# Mutating a nanobody against a Flavobacteriales carboxypeptidase regulatory-like domain-containing protein

A glutamate sat beside a stretch of isoleucines and threonines on the strands of the target, a carboxypeptidase regulatory-like domain-containing protein from a Flavobacteriales bacterium. A nanobody (VHH) directed at this site was mutated in steps, each compared with the reference, meaning the best design up to that point. Every structure and binding outcome was a prediction from a modeled interface, not a measurement.

Target sequence: MNFQPLHKRTLLHTALFILAVTCSLFANAQGHVVFKGSILMANSTNAEVSMIVTDGVDTMDVMIGRHGQYNFAVPANEIVSVIVTSENHITKEIKLDTHNAPEAKGPFARTAQVEFYVELEPQSTTQPMMYSGLAGSIYFAPQGEGVRTMIVPTPQPKNMLVSNTFTAAL

Starting nanobody: DVQLQESGGGLVQAGGSLRLSCAASGSFSSFALVGWWRQAPGKEREFVARILDNARIDLADSVKGRFTISIDSAENTLALQMNRLKPEDTAVYYCFAWRLRSYWGQGTQVTVSS

Predicted complex (target, then binder):
Amino acid sequence: MNFQPLHKRTLLHTALFILAVTCSLFANAQGHVVFKGSILMANSTNAEVSMIVTDGVDTMDVMIGRHGQYNFAVPANEIVSVIVTSENHITKEIKLDTHNAPEAKGPFARTAQVEFYVELEPQSTTQPMMYSGLAGSIYFAPQGEGVRTMIVPTPQPKNMLVSNTFTAAL
Amino acid sequence: DVQLQESGGGLVQAGGSLRLSCAASGSFSSFALVGWWRQAPGKEREFVARILDNARIDLADSVKGRFTISIDSAENTLALQMNRLKPEDTAVYYCFAWRLRSYWGQGTQVTVSS
């Protein structure tokens, strides 16, 4: 019967945990990512555009300039949603993930910046449309390989949310 | 500006039910996002439930199957039906609405006793 002293294994795991926790505390300096760009609308643009950022704890209204421009910051190592809406347009929700964002280092380092554009599509007058979830996401590739985007191509009719067709084979 | 006012909070035994209501000075159908957040003592505020674009309902995992969110167009209220309440649901519940600006209610206390 193999006997291993429980005390030795417990002390080893405790020591490793303490070391990992202290390393994490020293790496706790907050960076951020600046997101900027413009809202694009396919039809005439007298409708006001609204944008909100939320992480499920709090919300931030984003100021939209008169040419549809926006600029906001998100702390590094977070996941947030950006929701963009305008009257008679299909609402879009976009996930922003700042994990793996480049860290600013040194006295002349600049904050990571991401430019992206949001095109709002006109709402159908006969069959209201929506995205059943995210319209897209923006994230950073591991190991500094840059910014990636994923776009969900097609909204769905609001009355077809329970379809069992081949839409899942997209 | 939109004013939001919650009602229906109170003290309830574990396993009981409450229905929260939120009244607004404008139509709830005109908002792109409406919902409920909550804050327990000593904790961060957390998402509970929302309706996006008058159609998509999202619920926090902790309340799925127990809570239901709806808009009552006839009464122009946002409702949160809370069933099978647990002590962990004890919090101040806040109504939220957003289209051009975000608006928060003042909150209503829900206390679930064991």

Numbering is sequential along each chain and follows no antibody scheme. At the start, nanobody CDR3 lay across target Ser50, Ile52 and their neighbors, while CDR2 reached target Glu93 and the loop around Met130. CDR1 met target Thr85, and the framework contacted the target loop from Gly56 to Asp58. All mutations were in the nanobody.

## Step 1: leucine 33 to serine

Changing leucine 33 to serine was predicted to weaken binding greatly. This CDR1 leucine had only grazed target Ile83, and the mutant could not be placed reliably on the target. So light a contact did not explain the loss, although the leucine may also have supported the nanobody's own loops.

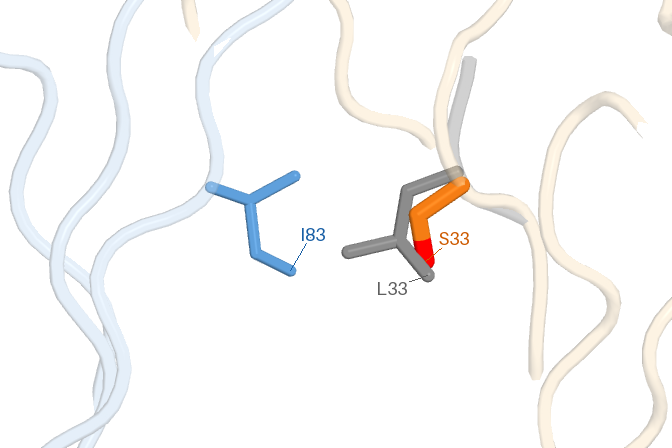
Leucine 33 to serine beside target Ile83, overlaid on the reference pose, with the old side chain gray, the new one orange and the target blue. Each close-up shows one of several predicted models, with close polar atoms joined by dashes; the text counts only contacts that most of the models share.

## Step 2: arginine 50 to aspartate and arginine 99 to serine

Together, these mutations sharply weakened predicted binding, leaving no dependable model of the complex. In CDR2, Arg50 had formed a salt bridge with target Glu93, and in CDR3, Arg99 had made a backbone hydrogen bond to target Ser50. Aspartate would bring a negative charge toward the glutamate, a plausible penalty that could not be separated from the serine's effect.

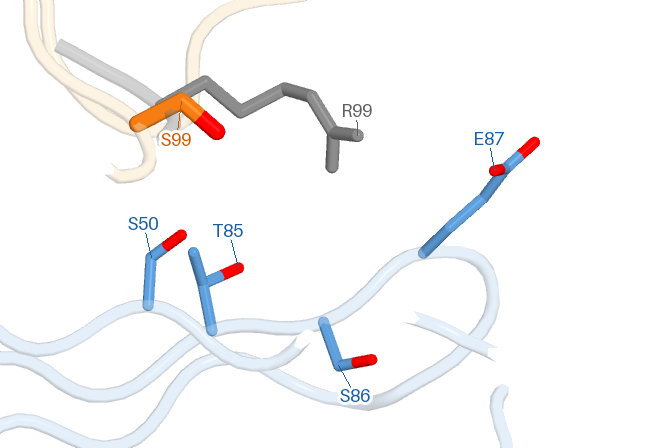
Arginine 99 to serine, overlaid on the reference pose, with target Ser50, Thr85, Ser86 and Glu87.

## Step 3: phenylalanine 96 to alanine and arginine 99 to serine

Much weaker binding was predicted for this CDR3 pair. Nanobody Phe96 had rested against target Ile52 and Thr59, a surface that alanine's methyl group could hardly cover. Serine could in principle keep the backbone bond of nanobody Arg99, but the mutant's position was uncertain and neither change was isolated.

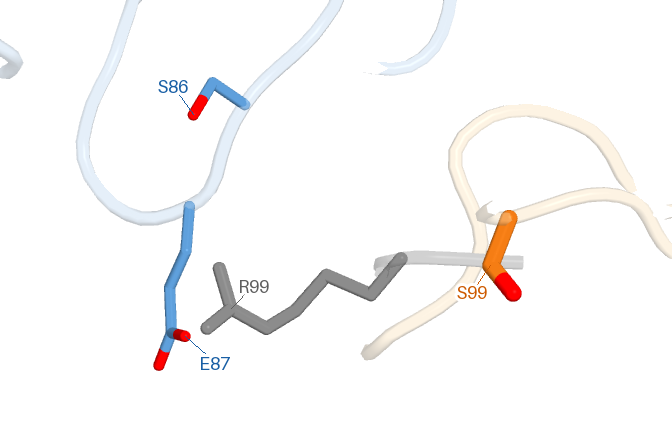
Arginine 99 to serine with target Ser86 and Glu87.

## Step 4: tryptophan 98 to tyrosine

The mutation of tryptophan 98 to tyrosine was predicted to weaken binding severely. The CDR3 tryptophan had spread across target Ser50, Met51, Ile52, Ile83 and Thr85, whereas tyrosine yielded no convincing bound arrangement. An aromatic ring alone was apparently insufficient, and this patch of strands probably needed the breadth of the indole.

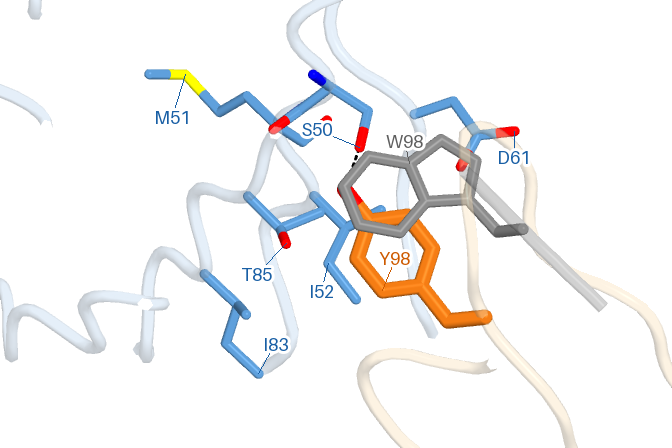
Tryptophan 98 to tyrosine among target Ser50, Met51, Ile52, Ile83 and Thr85.

## Step 5: arginine 101 to serine and serine 102 to glutamine

Predicted binding fell steeply with these adjacent CDR3 mutations, and the complex became poorly defined. Nanobody Arg101 had merely brushed target Asp61, but Ser102 had hydrogen-bonded to it through both backbone and side chain. Glutamine may have been too long for that geometry, and losing a positive charge near the aspartate could also have mattered.

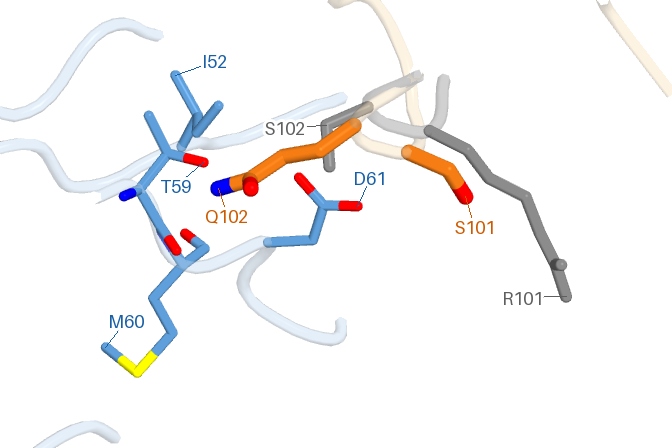
Serine 102 to glutamine and arginine 101 to serine, overlaid on the reference pose, with target Ile52, Thr59 and Asp61.

## Step 6: arginine 56 to threonine and tryptophan 98 to glycine

This combination was predicted to weaken binding by a wide margin. In CDR2, Arg56 had formed a salt bridge with target Glu93, lain against Met130, Ser132 and Gly133, and hydrogen-bonded to the Gly133 backbone. No trustworthy contacts emerged for the mutant. Removing the whole side chain of nanobody Trp98 could have been enough, given the tyrosine result, so the threonine's effect remained unknown.

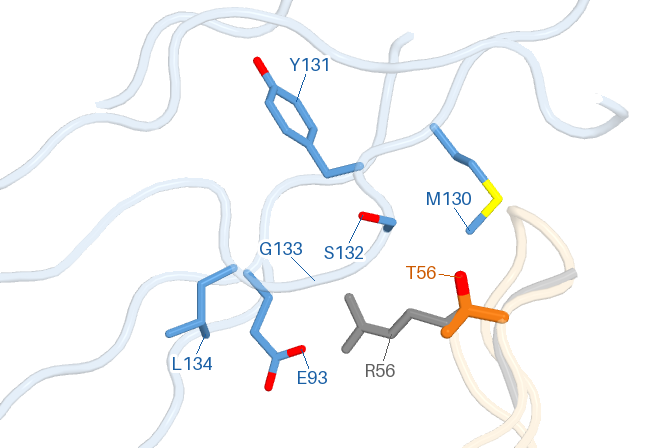
Arginine 56 to threonine, overlaid on the reference pose, with target Glu93 and the Met130 to Leu134 segment.

## Step 7: alanine 32 to arginine, tryptophan 98 to valine and arginine 99 to alanine

The triple mutant was expected to bind far more weakly and had no well-defined placement. Nanobody Ala32, in CDR1, had touched target Thr85, where a long, charged arginine might not fit. Valine probably left much of the tryptophan's patch uncovered, while the contribution of alanine at nanobody position 99 was unresolved.

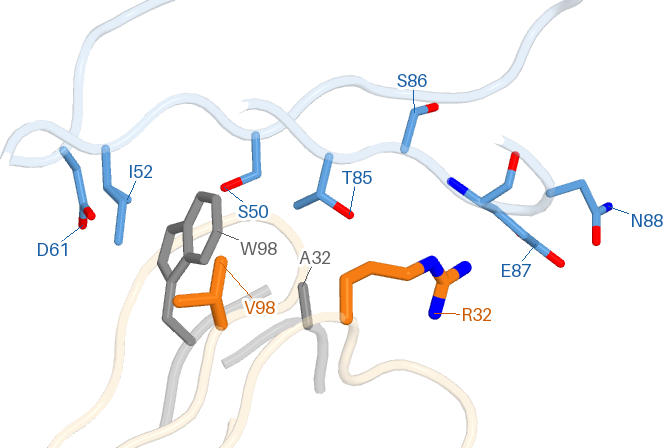
Tryptophan 98 to valine and alanine 32 to arginine with target Ser50, Ile52, Thr85 and Glu87.

## Step 8: arginine 56 to leucine

Changing arginine 56 to leucine was predicted to strengthen binding, and this mutant replaced the starting design as the reference. Leucine gave up the salt bridge to target Glu93 and the contacts with Gly133, but stayed against Met130 and Ser132. Elsewhere, nanobody Leu33 settled onto target Ile83.

A compact nonpolar side chain may have suited the methionine better, avoiding the cost of stripping water from a charged group. Nanobody Arg50 still paired with target Glu93, which perhaps made the lost salt bridge dispensable.

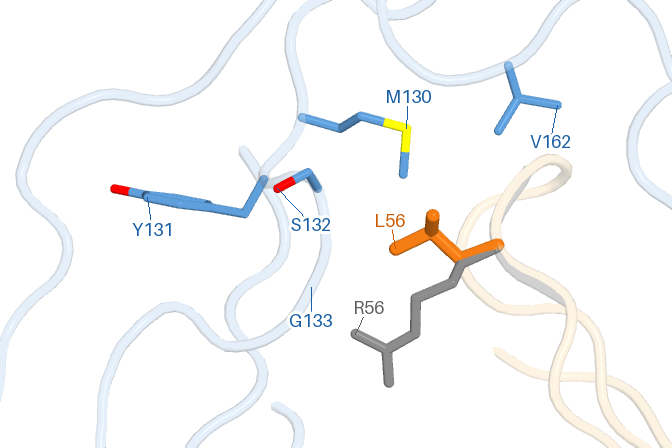
Arginine 56 to leucine, with the earlier nanobody overlaid on the new pose, beside target Met130, Ser132, Gly133 and Val162.

## Step 9: leucine 33 to glutamine, arginine 50 to glycine and leucine 56 to isoleucine

Against the new reference, these mutations greatly weakened predicted binding. Nanobody Leu33 had contacted target Ile83, nanobody Arg50 had paired with target Glu93, and nanobody Leu56 had covered target Met130 and Ser132. Glycine could not supply the salt bridge, glutamine added polarity and isoleucine altered the branching. Without a reliable complex, their shares could not be distinguished.

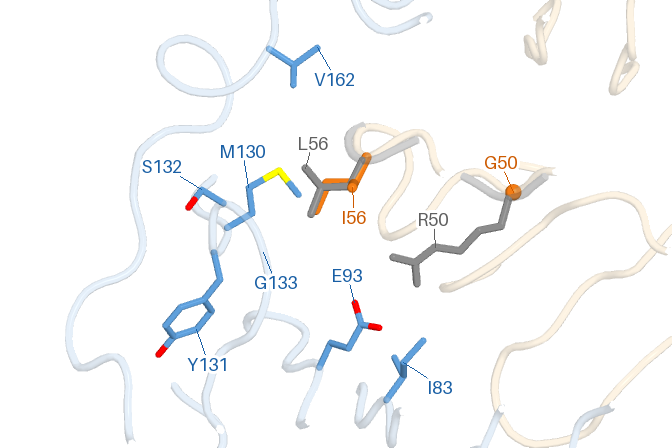
Leucine 56 to isoleucine and arginine 50 to glycine, overlaid on the reference pose, with target Ile83, Glu93, Met130 and Ser132.

## Step 10: isoleucine 57 to methionine, tryptophan 98 to leucine and serine 102 to tyrosine

A large loss of binding was predicted, with no settled orientation on the target. Ile57 in CDR2 had made no consistent contact, so the CDR3 changes were the likelier causes. Leucine offered the strands less surface than tryptophan, and tyrosine was probably too bulky to reproduce the serine's bonding to target Asp61.

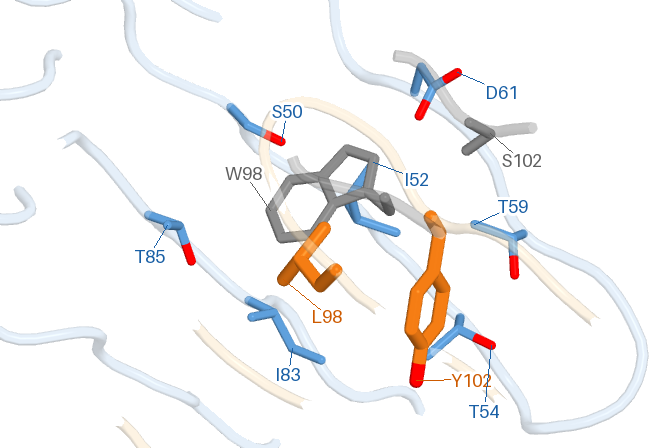
Tryptophan 98 to leucine and serine 102 to tyrosine with target Ile52, Thr59, Asp61 and Ile83.

## Step 11: leucine 52 to phenylalanine

On its own, leucine 52 to phenylalanine was predicted to weaken binding drastically. The CDR2 leucine had fitted against target Ile83 and Thr91, and the mutant could not be positioned with confidence. Because both side chains are hydrophobic, the result suggested a limit on size or shape.

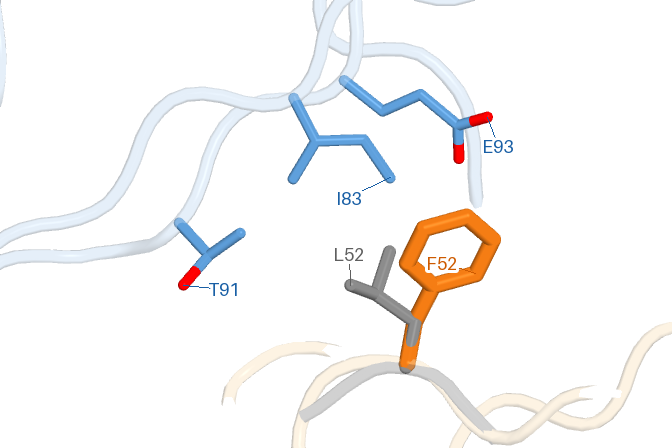
Leucine 52 to phenylalanine, overlaid on the reference pose, with target Ile83, Thr91 and Glu93.

## Step 12: arginine 50 to tryptophan

Mutating arginine 50 to tryptophan made computed binding much weaker and left the bound arrangement uncertain. The neutral indole could not replace the salt bridge to target Glu93, and its bulk may have crowded the interface. This single mutation supported a role for nanobody Arg50 that the combinations containing aspartate and glycine had only suggested.

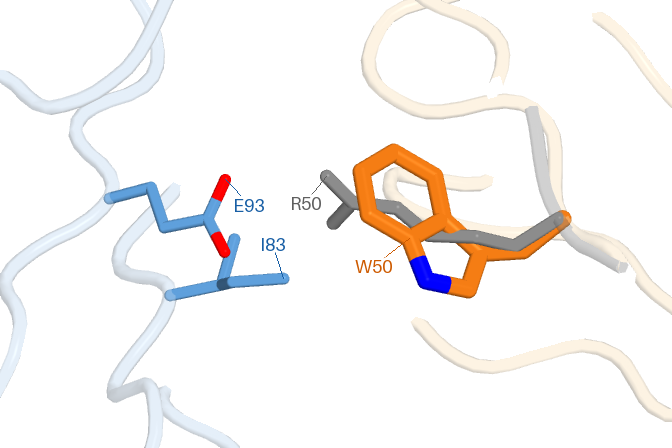
Arginine 50 to tryptophan, overlaid on the reference pose, with target Ile83 and Glu93.

## Step 13: leucine 52 to isoleucine, alanine 55 to isoleucine and leucine 56 to serine

These CDR2 mutations were predicted to weaken binding heavily, and no credible complex resulted. Nanobody Leu52 had met target Ile83 and Thr91, while nanobody Ala55 and Leu56 had both leaned on target Met130. Serine presumably withdrew nonpolar cover from the methionine, and either isoleucine may have fitted poorly, but none was tested alone.

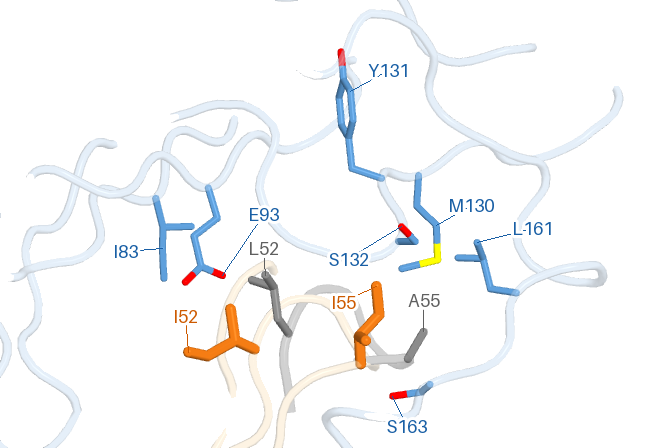
Alanine 55 to isoleucine and leucine 52 to isoleucine with target Ile83, Glu93, Met130 and Ser132.

## Step 14: aspartate 53 to glutamate, alanine 55 to valine and leucine 100 to arginine

This set was predicted to strengthen binding greatly, and all three mutations joined Leu56 in the reference. In CDR2, Asp53 had held target Lys158 through a salt bridge and a backbone hydrogen bond. The longer glutamate instead lay against target Thr91 and hydrogen-bonded to it. Nanobody Val55 kept the alanine's contact with target Met130 and also reached Lys158.

In CDR3, Leu100 had rested on target Glu48, and arginine preserved that contact while adding a salt bridge. Nanobody Ala32, meanwhile, loosened from target Thr85. Better charge matching and fuller packing plausibly drove the gain, though no single mutation could be credited.

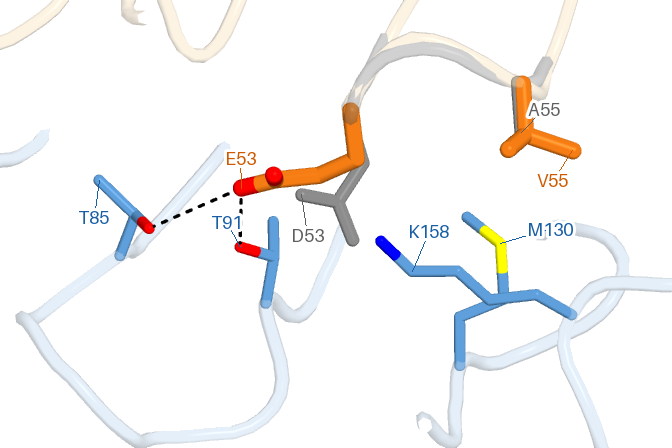
Aspartate 53 to glutamate and alanine 55 to valine with target Thr85, Thr91, Met130 and Lys158.

## Step 15: serine 30 to aspartate and alanine 32 to valine

Stronger binding was predicted for this CDR1 pair, and both mutations were carried into the reference. Valine restored close contact with target Thr85, which alanine had by then only skimmed, probably because its extra methyl groups spanned the gap. Nanobody position 30 made no lasting contact before or after, although an indirect effect remained possible. Elsewhere, nanobody Glu53 gained a salt bridge with target Lys158, and nanobody Arg99 lost its backbone bond to target Ser50.

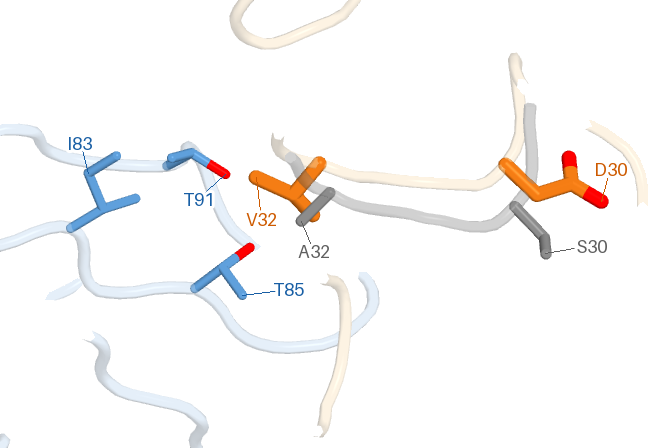
Alanine 32 to valine and serine 30 to aspartate with target Ile83, Thr85 and Thr91.

## Step 16: leucine 33 to asparagine and leucine 52 to lysine

Replacing these leucines was predicted to weaken binding sharply, so the reference was retained. Both had pressed against target Ile83, with nanobody Leu52 also touching target Glu93. Lysine might have paired with that glutamate, but no reliable complex formed in the model. Surrounding the isoleucine with polar groups probably cost more than any such attraction returned.

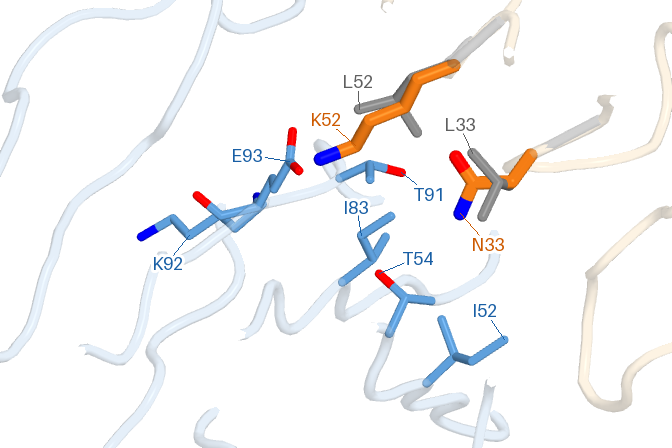
Leucine 52 to lysine and leucine 33 to asparagine, overlaid on the reference pose, with target Ile52, Ile83, Thr91 and Glu93.

## The resulting design and the target's preferences

The best design came from step 15 and was predicted to bind far more strongly than the start, with a confidently modeled interface. It carried the new residues Asp30, Val32, Glu53, Val55, Leu56 and Arg100.

Final nanobody: DVQLQESGGGLVQAGGSLRLSCAASGSFSDFVLVGWWRQAPGKEREFVARILENVLIDLADSVKGRFTISIDSAENTLALQMNRLKPEDTAVYYCFAWRRRSYWGQGTQVTVSS

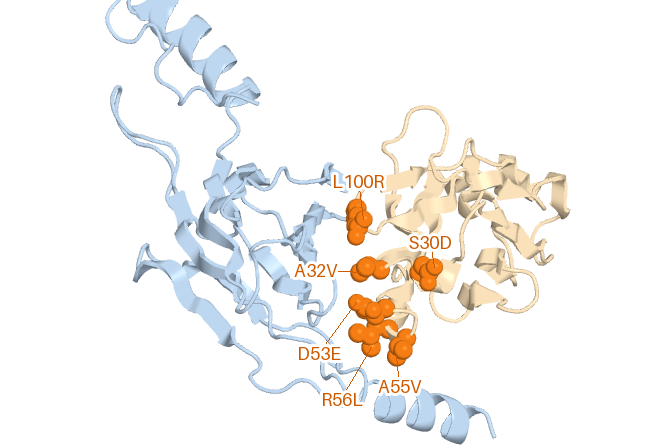
The whole final complex, with the target pale blue, the nanobody pale orange and the side chains that differ from the start as orange spheres.

The predictions favored closely fitted nonpolar cover for the target's strands: nanobody Trp98 over target Ile52, Ile83 and Thr85, nanobody Phe96 on target Ile52 and Thr59, and nanobody Leu33 and Leu52 around target Ile83. Modest aliphatic side chains suited the edges, with nanobody Val32 on target Thr85 and nanobody Val55 and Leu56 on target Met130. Framework contacts with target Gly56, Val57 and Thr59 went untested.

The favored polar pairs were nanobody Arg50 with target Glu93, nanobody Ser102 with target Asp61, and nanobody Glu53 with target Thr91 and Lys158. Nanobody Arg100 paired with target Glu48 at first but Glu87 in the final model, suggesting that a positive charge suited this region without one fixed partner.

The predictions disfavored a smaller residue at nanobody position 98, loss of arginine at 50, polar residues at 33 and an aromatic ring at 52. Shrinking position 96 or enlarging 102 also appeared best avoided, although that evidence came only from combined mutations.